Biochemist: The target is a GRAM domain-containing protein from a Candidatus Lokiarchaeota archaeon: MPLFKKRTREIKQKFAGNDILLTSRGANFFGQESKGLGQIRGNGVLLLTNKELYFGMWTPKKDLKIPIVAIKSIENPKSFLGKSVLRKLLKINFINDGDDLDAAAWYVKDLVSWTQELEQLIRNIKNF

The starting design is a 77-residue minibinder: MSEEDMEELRRLIQRAIRLVGRVLFTKISLKEFKEILKEQASLLKKMRKYDSPKYAKTIKDLRIIHRDLAKEYKEMQ

Co-folded model of the target and the binder:
């Protein structure tokens, strides 16, 4: 299905100067704690590079950029912001642009790979 | 728009977005696809009673997505 393929290509090209480690076209966004009750959630592209975790929602077109250095911890809960699923989520605890502790979560198909790659990047930063 | 109207519109939009995600990113039967298109049409119709600059582009995008999905469904029959 060609829907969103052009936008995925444009997003990947934006990060062409970095090592792209993982991409998911259908990551299901469960929200961001700091955005409150009025936020819209949906599917989008989740992309991991050696420098940041990037999420771009298909509709509405919104994005979230989380530098690896801003990530404080990773969790795999079954719920986030009052929504639950049968499978565990990727939850990222991070310091946002306002210098506040924040969190965001997604459902992704290959949760183990996403968690392992993010943990490795965080460990590499802490060792330098 | 009242706060109640904004909340109802937000609920309609959120449901429509969720249905798009089910069609595109989960395994569904042809019967389920037909039922989703039917519900999506109903949601989009209900959205017409609201005039929201905040959500206008999102609603337009959802209408375009609906047309594309409906075309795909016809081609699969």
């Amino acid at each position: 299905m060609p829907l969103f393929k052009k936008r995925t290509r444009e997003i990947k090209q934006k990060f062409a100067g970095n090592d792209i480690l993982l991409t998911s076209r259908g990551a299901n966004f469960f929200g961001q704690e700091s955005k409150g009750l009025g936020q819209i959630r949906g599917n989008g592209v989740l992309l991991l590079t050696n420098k940041e975790l990037y999420f771009g929602m298909w509709t509405p077109k919104k994005d979230l950029k989380i530098p690896i250095v801003a990530i404080k911890s990773i969790e795999n809960p079954k719920s986030f912001l009052g929504k639950s699923v049968l499978r565990k989520l990727l939850k990222i605890n991070f310091i946002n642009d306002g210098d506040d502790l924040d969190a965001a979560a997604w459902y992704v198909k290959d949760l183990v790979s996403w968690t392992q790659e993010l943990e490795q990047l965080i460990r590499n930063i802490k060792n330098f | 728009m009242s706060e109640e109207d904004m909340e109802e519109l937000r609920r309609l939009i959120q449901r429509a977005i969720r249905l798009v995600g089910r069609v595109l990113f989960t395994k569904i039967s042809l019967k389920e696809f037909k039922e989703i298109l039917k519900e999506q049409a109903s949601l989009l119709k209900k959205m017409r009673k609201y005039d929201s600059p905040k959500y206008a582009k999102t609603i337009k995008d959802l209408r375009i997505i609906h047309r594309d999905l409906a075309k795909e469904y016809k081609e699969m029959q």

Where do they meet?

Structural biologist: Binder helix 1 lies along the target's loop around Ile40 and Arg41 and reaches Gly26 and Trp58. Helix 3 faces target Thr59, Pro60 and Lys61, and both helices touch the target's nonpolar N-terminus. The structures and every change in binding are computational predictions, unconfirmed by measurement.

Biochemist: Each variant mutates the best binder so far, the incumbent. Take glutamine 14 to aspartate, threonine 58 to asparagine and aspartate 68 to leucine. Gln14 hydrogen-bonds to target Arg41's backbone, Thr58 rests on target Pro60, and Asp68 grazes target Leu3. Would this variant be preferred?

Structural biologist: No, the incumbent is predicted to bind far better. No reliable pose emerges, so contacts cannot explain why.

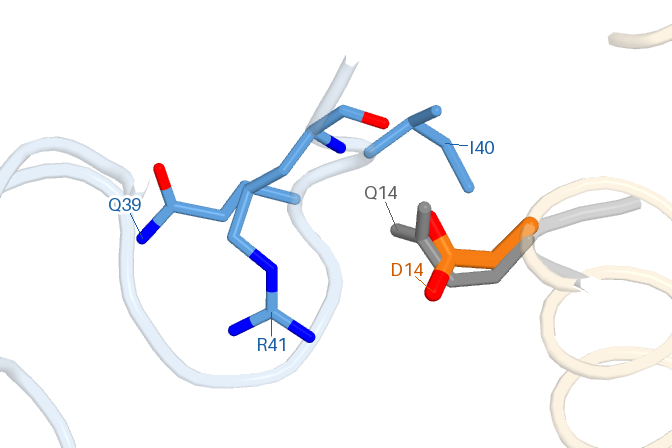
Glutamine 14 to aspartate, overlaid on the earlier pose near target Arg41, with the old side chain gray, the new orange and target residues blue. Only one of the repeated predictions is pictured each time, with dashes for its possible hydrogen bonds; some don't hold up in repeat predictions, and the text doesn't count them.

Biochemist: Do glutamine 14 to glutamate, leucine 69 to alanine and glutamate 72 to phenylalanine sacrifice strength? Besides Gln14's backbone bond, Glu72 touches target Met1, as Leu69 does faintly.

Structural biologist: Yes, much predicted strength is lost. Glu14 keeps the bond and adds a salt bridge to target Arg41, while Phe72 meets target Pro2. Shrinking Leu69 may outweigh that, but no mutation is isolated.

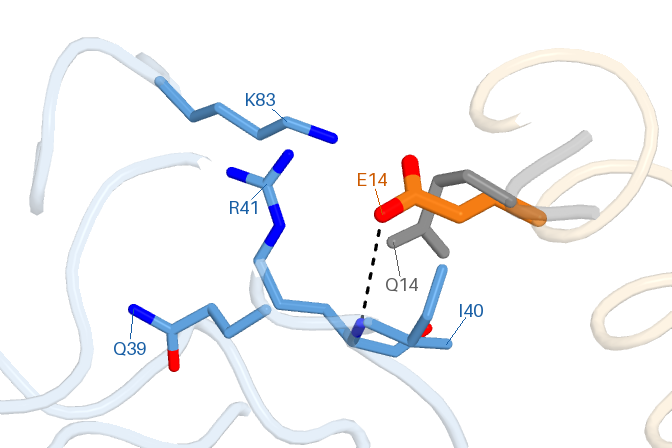
Glutamine 14 to glutamate, near target Ile40 and Arg41.

Biochemist: Next come isoleucine 17 to leucine, tyrosine 55 to threonine and aspartate 68 to asparagine. Ile17 lies against target Thr59, loop residue Tyr55 skims target Gly38 and Ile40, and Asp68 grazes target Leu3. Does the modelled complex tighten or loosen?

Structural biologist: It loosens greatly, leaving no dependable pose to interpret.

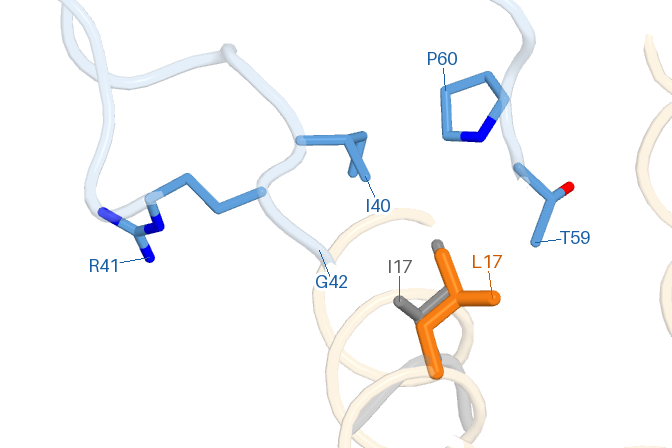
Isoleucine 17 to leucine, overlaid on the earlier pose near target Thr59.

Biochemist: Are leucine 24 to valine, aspartate 68 to serine and leucine 69 to glycine likely to strengthen binding? Leu24 covers target Met1, Leu3 and Phe4; the others only brush that patch.

Structural biologist: No, they are predicted to weaken it. Val24 reaches only Phe4. Reduced nonpolar cover may matter, and glycine may destabilize helix 3.

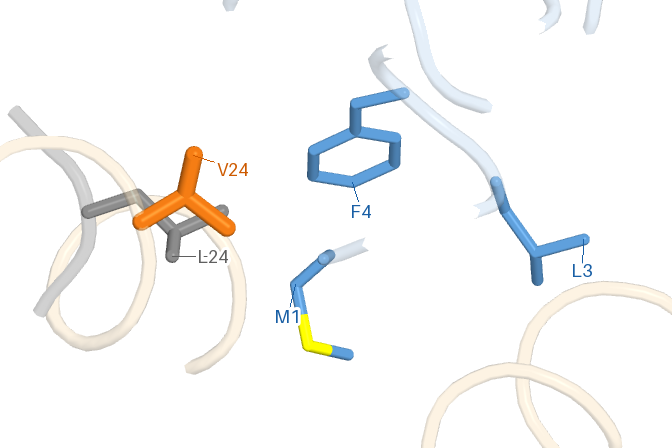
Leucine 24 to valine, near target Met1, Leu3 and Phe4.

Biochemist: Binder Phe25 nestles among target Arg25, Gly26, Asn43 and Trp58. If built, would phenylalanine 25 to asparagine beat the incumbent?

Structural biologist: Probably not; it is expected to fall far short. Asn25 retains only Gly26, bonding to its backbone. A small amide apparently cannot replace the ring's broad packing.

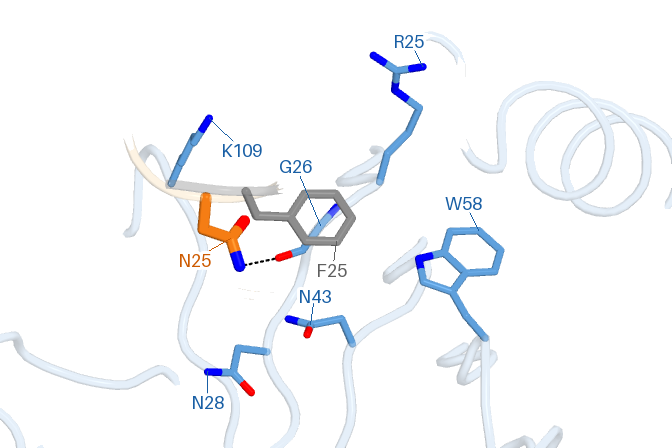
Phenylalanine 25 to asparagine, near target Gly26 and Trp58.

Biochemist: Describe predicted affinity when that same ring changes, phenylalanine 25 to glycine, alongside aspartate 61 to tyrosine. Binder Asp61 just reaches target Thr59.

Structural biologist: It falls steeply, and the binder cannot be placed reliably. Removing the ring is a plausible cause, though the tyrosine may contribute.

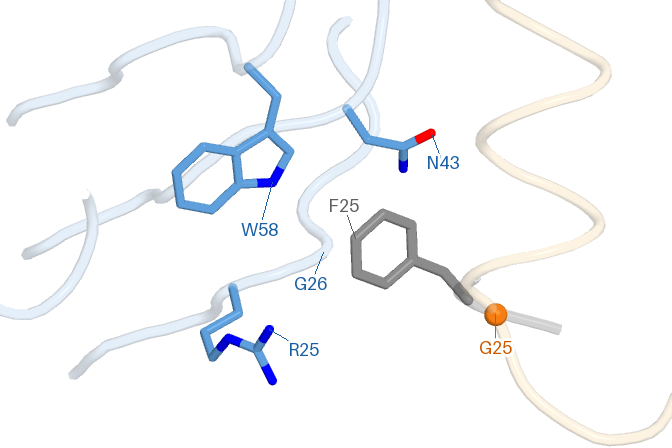
Phenylalanine 25 to glycine, overlaid on the earlier pose near target Gly26 and Trp58.

Biochemist: Would glutamine 14 to tyrosine with glutamate 72 to tyrosine be preferred? The originals contact target Arg41 and Met1, respectively.

Structural biologist: No, the predictions strongly favor the incumbent. Without a trustworthy pose, the cause stays open.

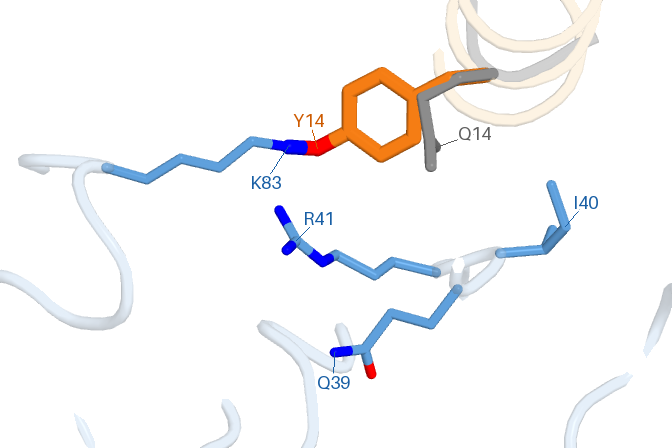
Glutamine 14 to tyrosine, near target Ile40 and Arg41.

Biochemist: Binder Lys57, on helix 3, sits near target Lys61, also positive. Does lysine 57 to glutamate sacrifice strength?

Structural biologist: No, predicted strength improves, making this the incumbent. Glu57 forms a salt bridge with Lys61, and binder Asp61 now pairs with that lysine too and hydrogen-bonds to target Thr59. Turning repulsion into attraction probably explains the gain.

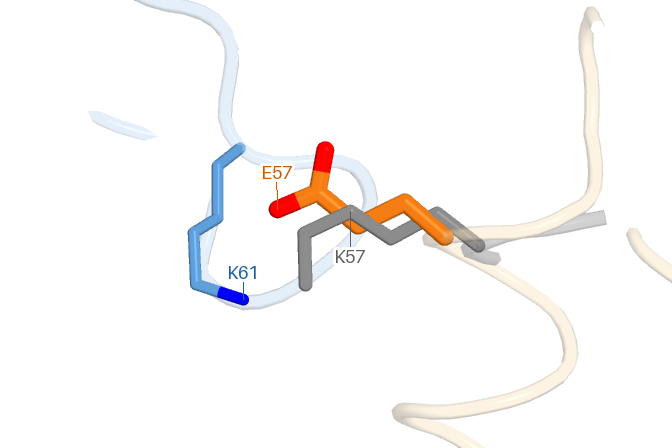
Lysine 57 to glutamate, near target Lys61.

Biochemist: Consider arginine 10 to lysine, glutamate 57 to serine and isoleucine 65 to alanine. Arg10 lies over target Gly38 and Ile40, Glu57 holds its salt bridge, and Ile65 now skims target Thr59. Tighter or looser in the model?

Structural biologist: Looser. Lys10 bonds to target Leu37's backbone but approaches the target's positive Arg41. The bridges to target Lys61 disappear, which likely contributes.

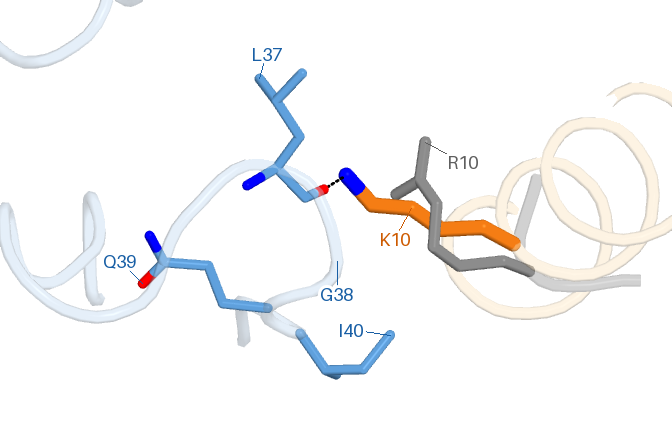
Arginine 10 to lysine, near target Leu37, Gly38 and Ile40.

Biochemist: Is phenylalanine 25 to leucine likely to strengthen binding? The ring currently touches target Phe4, Arg25, Gly26, Asn43 and Trp58.

Structural biologist: No, the prediction is about neutral, so the incumbent stays. Leu25 sits against target Gly26 and Asn28, and binder Glu57 gains a bridge to target Arg7. Compared with asparagine, this suggests nonpolar bulk matters more than aromaticity.

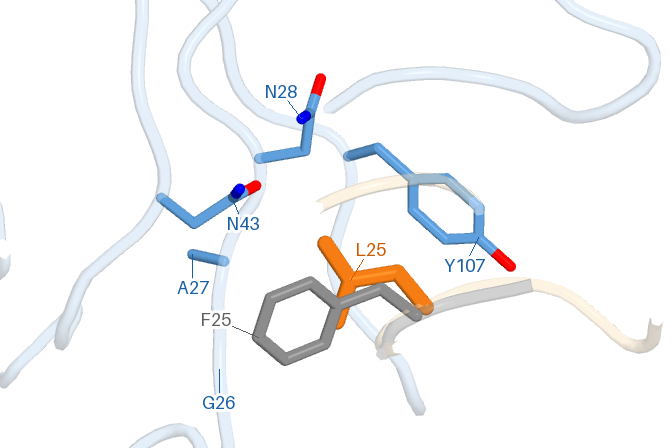
Phenylalanine 25 to leucine, with the old binder overlaid on the new pose near target Gly26 and Asn28.

Biochemist: Would a variant with leucine 24 to phenylalanine and glutamine 40 to methionine beat the incumbent? Leu24 touches target Met1 and Phe4; Gln40, on helix 2, has no lasting target contact.

Structural biologist: Most likely, by the predictions, and both mutations carry forward. Phe24 lies against target Phe4 and Trp58, while Met40 stays off the interface. Aromatic packing could help, but so could an indirect effect of methionine.

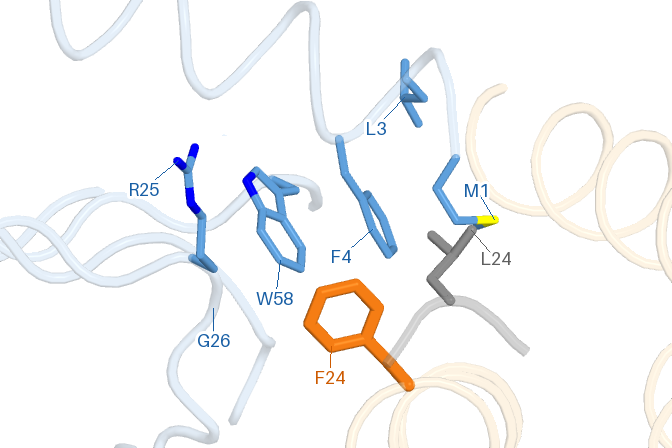
Leucine 24 to phenylalanine, near target Phe4 and Trp58.

Biochemist: How does predicted affinity respond to arginine 10 to serine with phenylalanine 24 to leucine? Arg10 bonds to target Leu37's backbone and covers target Gly38 and Ile40; Phe24 has those aromatic partners.

Structural biologist: It drops sharply. Ser10 hardly reaches the loop, and Leu24 keeps target Phe4 but loses Trp58. Either loss could matter.

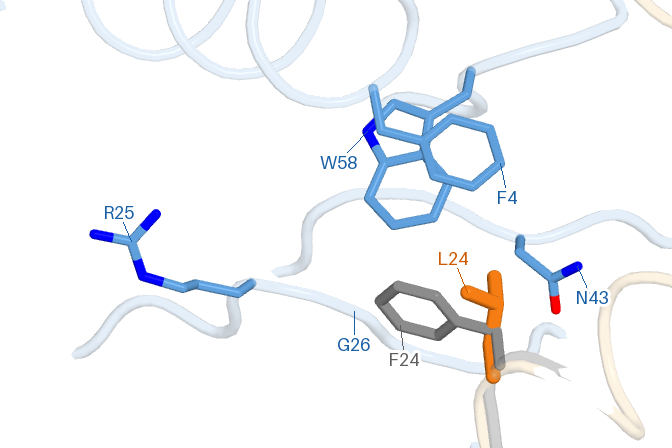
Phenylalanine 24 to leucine, near target Phe4 and Trp58.

Biochemist: Would aspartate 61 to asparagine with isoleucine 65 to lysine be preferred? Asp61 now touches target Leu3, pairs with target Arg7 and bonds to target Thr59. Ile65 covers target Met1, Leu3 and Phe4.

Structural biologist: No, the incumbent's computed binding is far better. Asn61 keeps only the Thr59 bond, and Lys65 moves to target Trp58. Losing a salt bridge and offering charge to a nonpolar patch are both plausible costs.

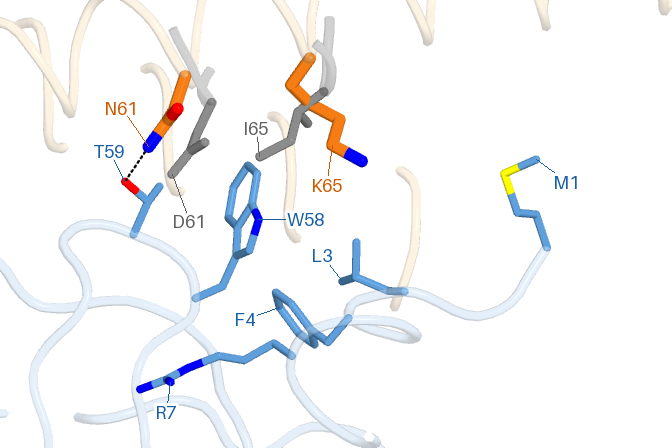
Aspartate 61 to asparagine and isoleucine 65 to lysine, near target Phe4, Arg7 and Thr59.

Biochemist: Do glutamate 57 to lysine, isoleucine 59 to valine and arginine 67 to lysine sacrifice strength? Only Glu57 steadily contacts the target, at Lys61.

Structural biologist: Yes, the predicted loss is large. Lys57 finds no partner, and binder Asp61 loses its bridge to target Arg7. That fits a preference for acid here, though the other mutations may contribute.

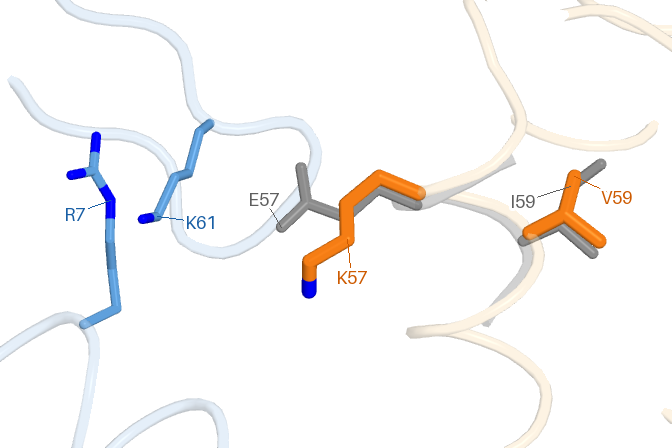
Glutamate 57 to lysine and isoleucine 59 to valine, with target Arg7 and Lys61.

Biochemist: Binder Ile17 now only brushes target Ile40 through Asn43, Thr59 and Pro60. Does isoleucine 17 to asparagine tighten or loosen the modelled complex?

Structural biologist: It loosens it, although Asn17 hydrogen-bonds to the backbones of target Arg41 and Thr59. Burying an amide costs its bonds to water, perhaps offsetting the gain, and binder Phe24 also loses target Trp58.

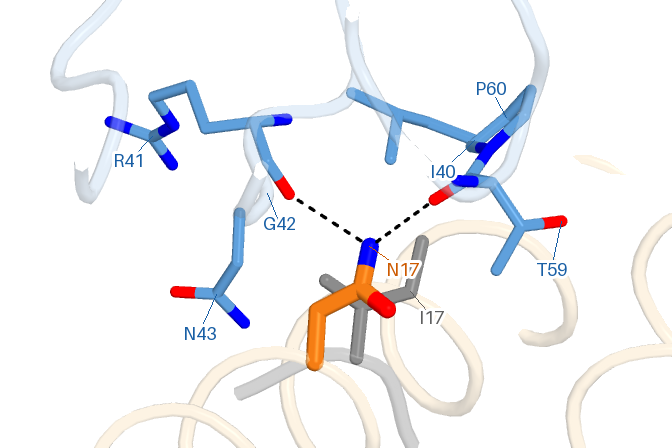
Isoleucine 17 to asparagine, near target Arg41, Gly42 and Thr59.

Biochemist: Are isoleucine 17 to valine, isoleucine 65 to valine and leucine 69 to phenylalanine likely to strengthen binding? Ile17 has those light contacts, Ile65 covers the target's N-terminal patch, and Leu69 meets target Met1.

Structural biologist: No, predicted binding is much weaker. The pose shifts: Val17 meets target Ile40 and Thr59, Phe69 stays on Met1, and Val65 leaves the patch for Thr59. That departure may be the cost.

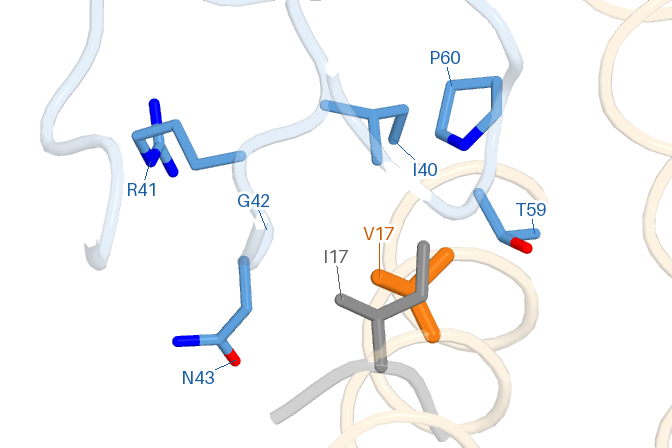
Isoleucine 17 to valine, near target Ile40 and Thr59.

Biochemist: Binder Ile13, on helix 1, rests against target Ile40. If built, would isoleucine 13 to valine beat the incumbent?

Structural biologist: Probably not; it is predicted to trail badly. Val13 loses the contact, the binder shifts, and its Glu57 bridge to target Lys61 breaks. Isoleucine's extra carbon seems to help seat the whole binder.

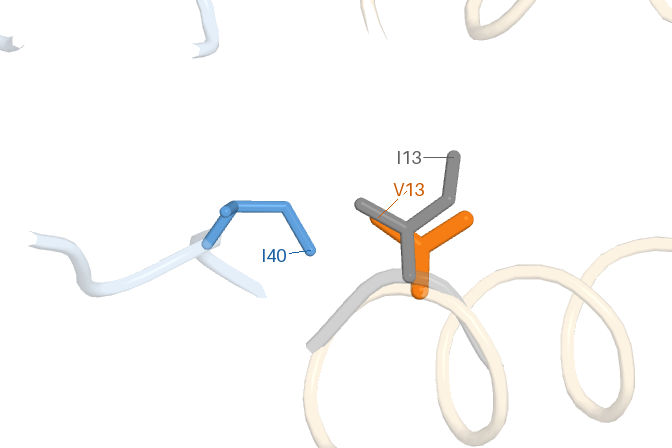
Isoleucine 13 to valine, near target Ile40.

Biochemist: Describe the effect of isoleucine 17 to asparagine, arginine 18 to aspartate and phenylalanine 24 to leucine. Ile17 touches the target lightly, Arg18 sits near the target's positive Arg41, and Phe24 meets target Phe4 and Trp58.

Structural biologist: Predicted affinity rises, giving a new incumbent. Asn17 again bonds to the backbones of target Arg41 and Thr59, Asp18 forms a salt bridge with target Lys83, and Leu24 touches target Phe4 and Asn43. Since Asn17 loses alone and Leu24 loses alongside Ser10, the charge reversal is a plausible driver, but it is never isolated and the mutations may cooperate.

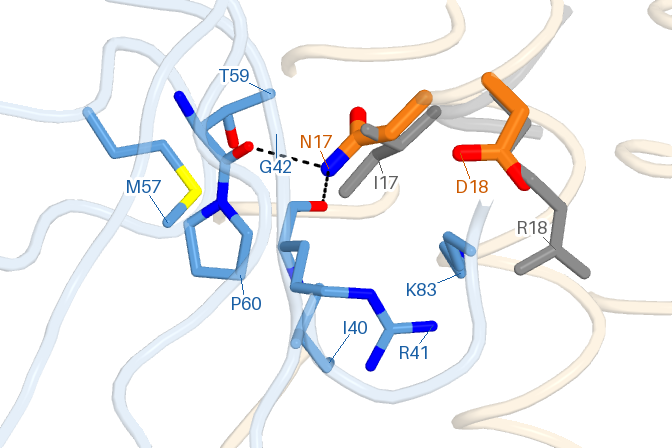
Isoleucine 17 to asparagine and arginine 18 to aspartate, near target Arg41, Thr59 and Lys83.

Biochemist: Would asparagine 17 to arginine be preferred? Besides those backbone bonds, Asn17 fits against target Gly42 and bonds with target Asn43.

Structural biologist: No, the incumbent is expected to bind far better, and no credible pose remains. Arginine is probably too long for this niche, and its charge may be unwelcome beside target Arg41.

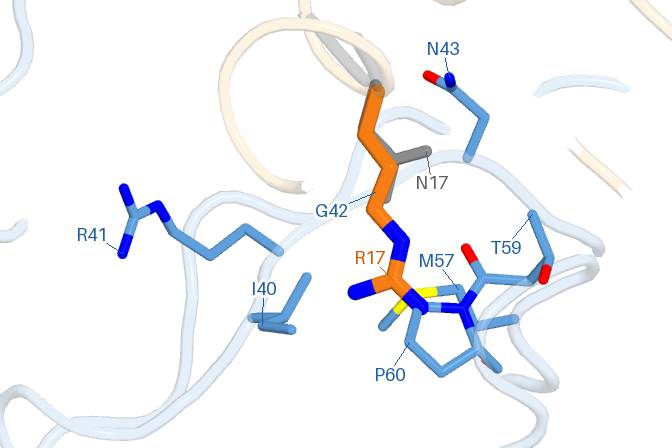
Asparagine 17 to arginine, overlaid on the earlier pose near target Arg41, Gly42 and Thr59.

Biochemist: Which design is best overall?

Structural biologist: The incumbent, predicted to bind far better than the start: MSEEDMEELRRLIQRANDLVGRVLFTKISLKEFKEILKEMASLLKKMRKYDSPKYAETIKDLRIIHRDLAKEYKEMQ

It carries isoleucine 17 to asparagine, arginine 18 to aspartate, glutamine 40 to methionine and lysine 57 to glutamate. Position 24 is leucine again.

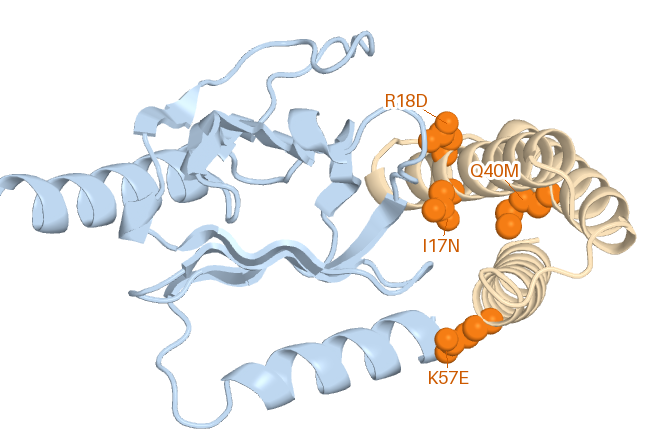
The final complex, target pale blue and binder pale orange, with side chains that differ from the start as orange spheres.

Biochemist: What does this target want from a binder?

Structural biologist: The predictions favor acids facing its positive residues: binder Glu57 by target Arg7 and Lys61, Asp61 by target Arg7, and Asp18 by target Lys83. Glu57 has the cleanest evidence.

They also favor nonpolar side chains with enough reach: binder Ile13 on target Ile40, leucine or phenylalanine at 24 on target Phe4, either of those at 25 on target Gly26, and Ile65 on the target's N-terminal patch. Binder Gln14 and Asn17 supply amides that bond to target backbone, although Asn17 is favored only in combination with Asp18 and Leu24.

They argue against lysine at binder position 57, arginine at 17, a small residue at 25 and shortening Ile13, and, less directly, against shrinking or charging Ile65. An added hydrogen bond or salt bridge does not guarantee better predicted binding, especially when packing is lost with it.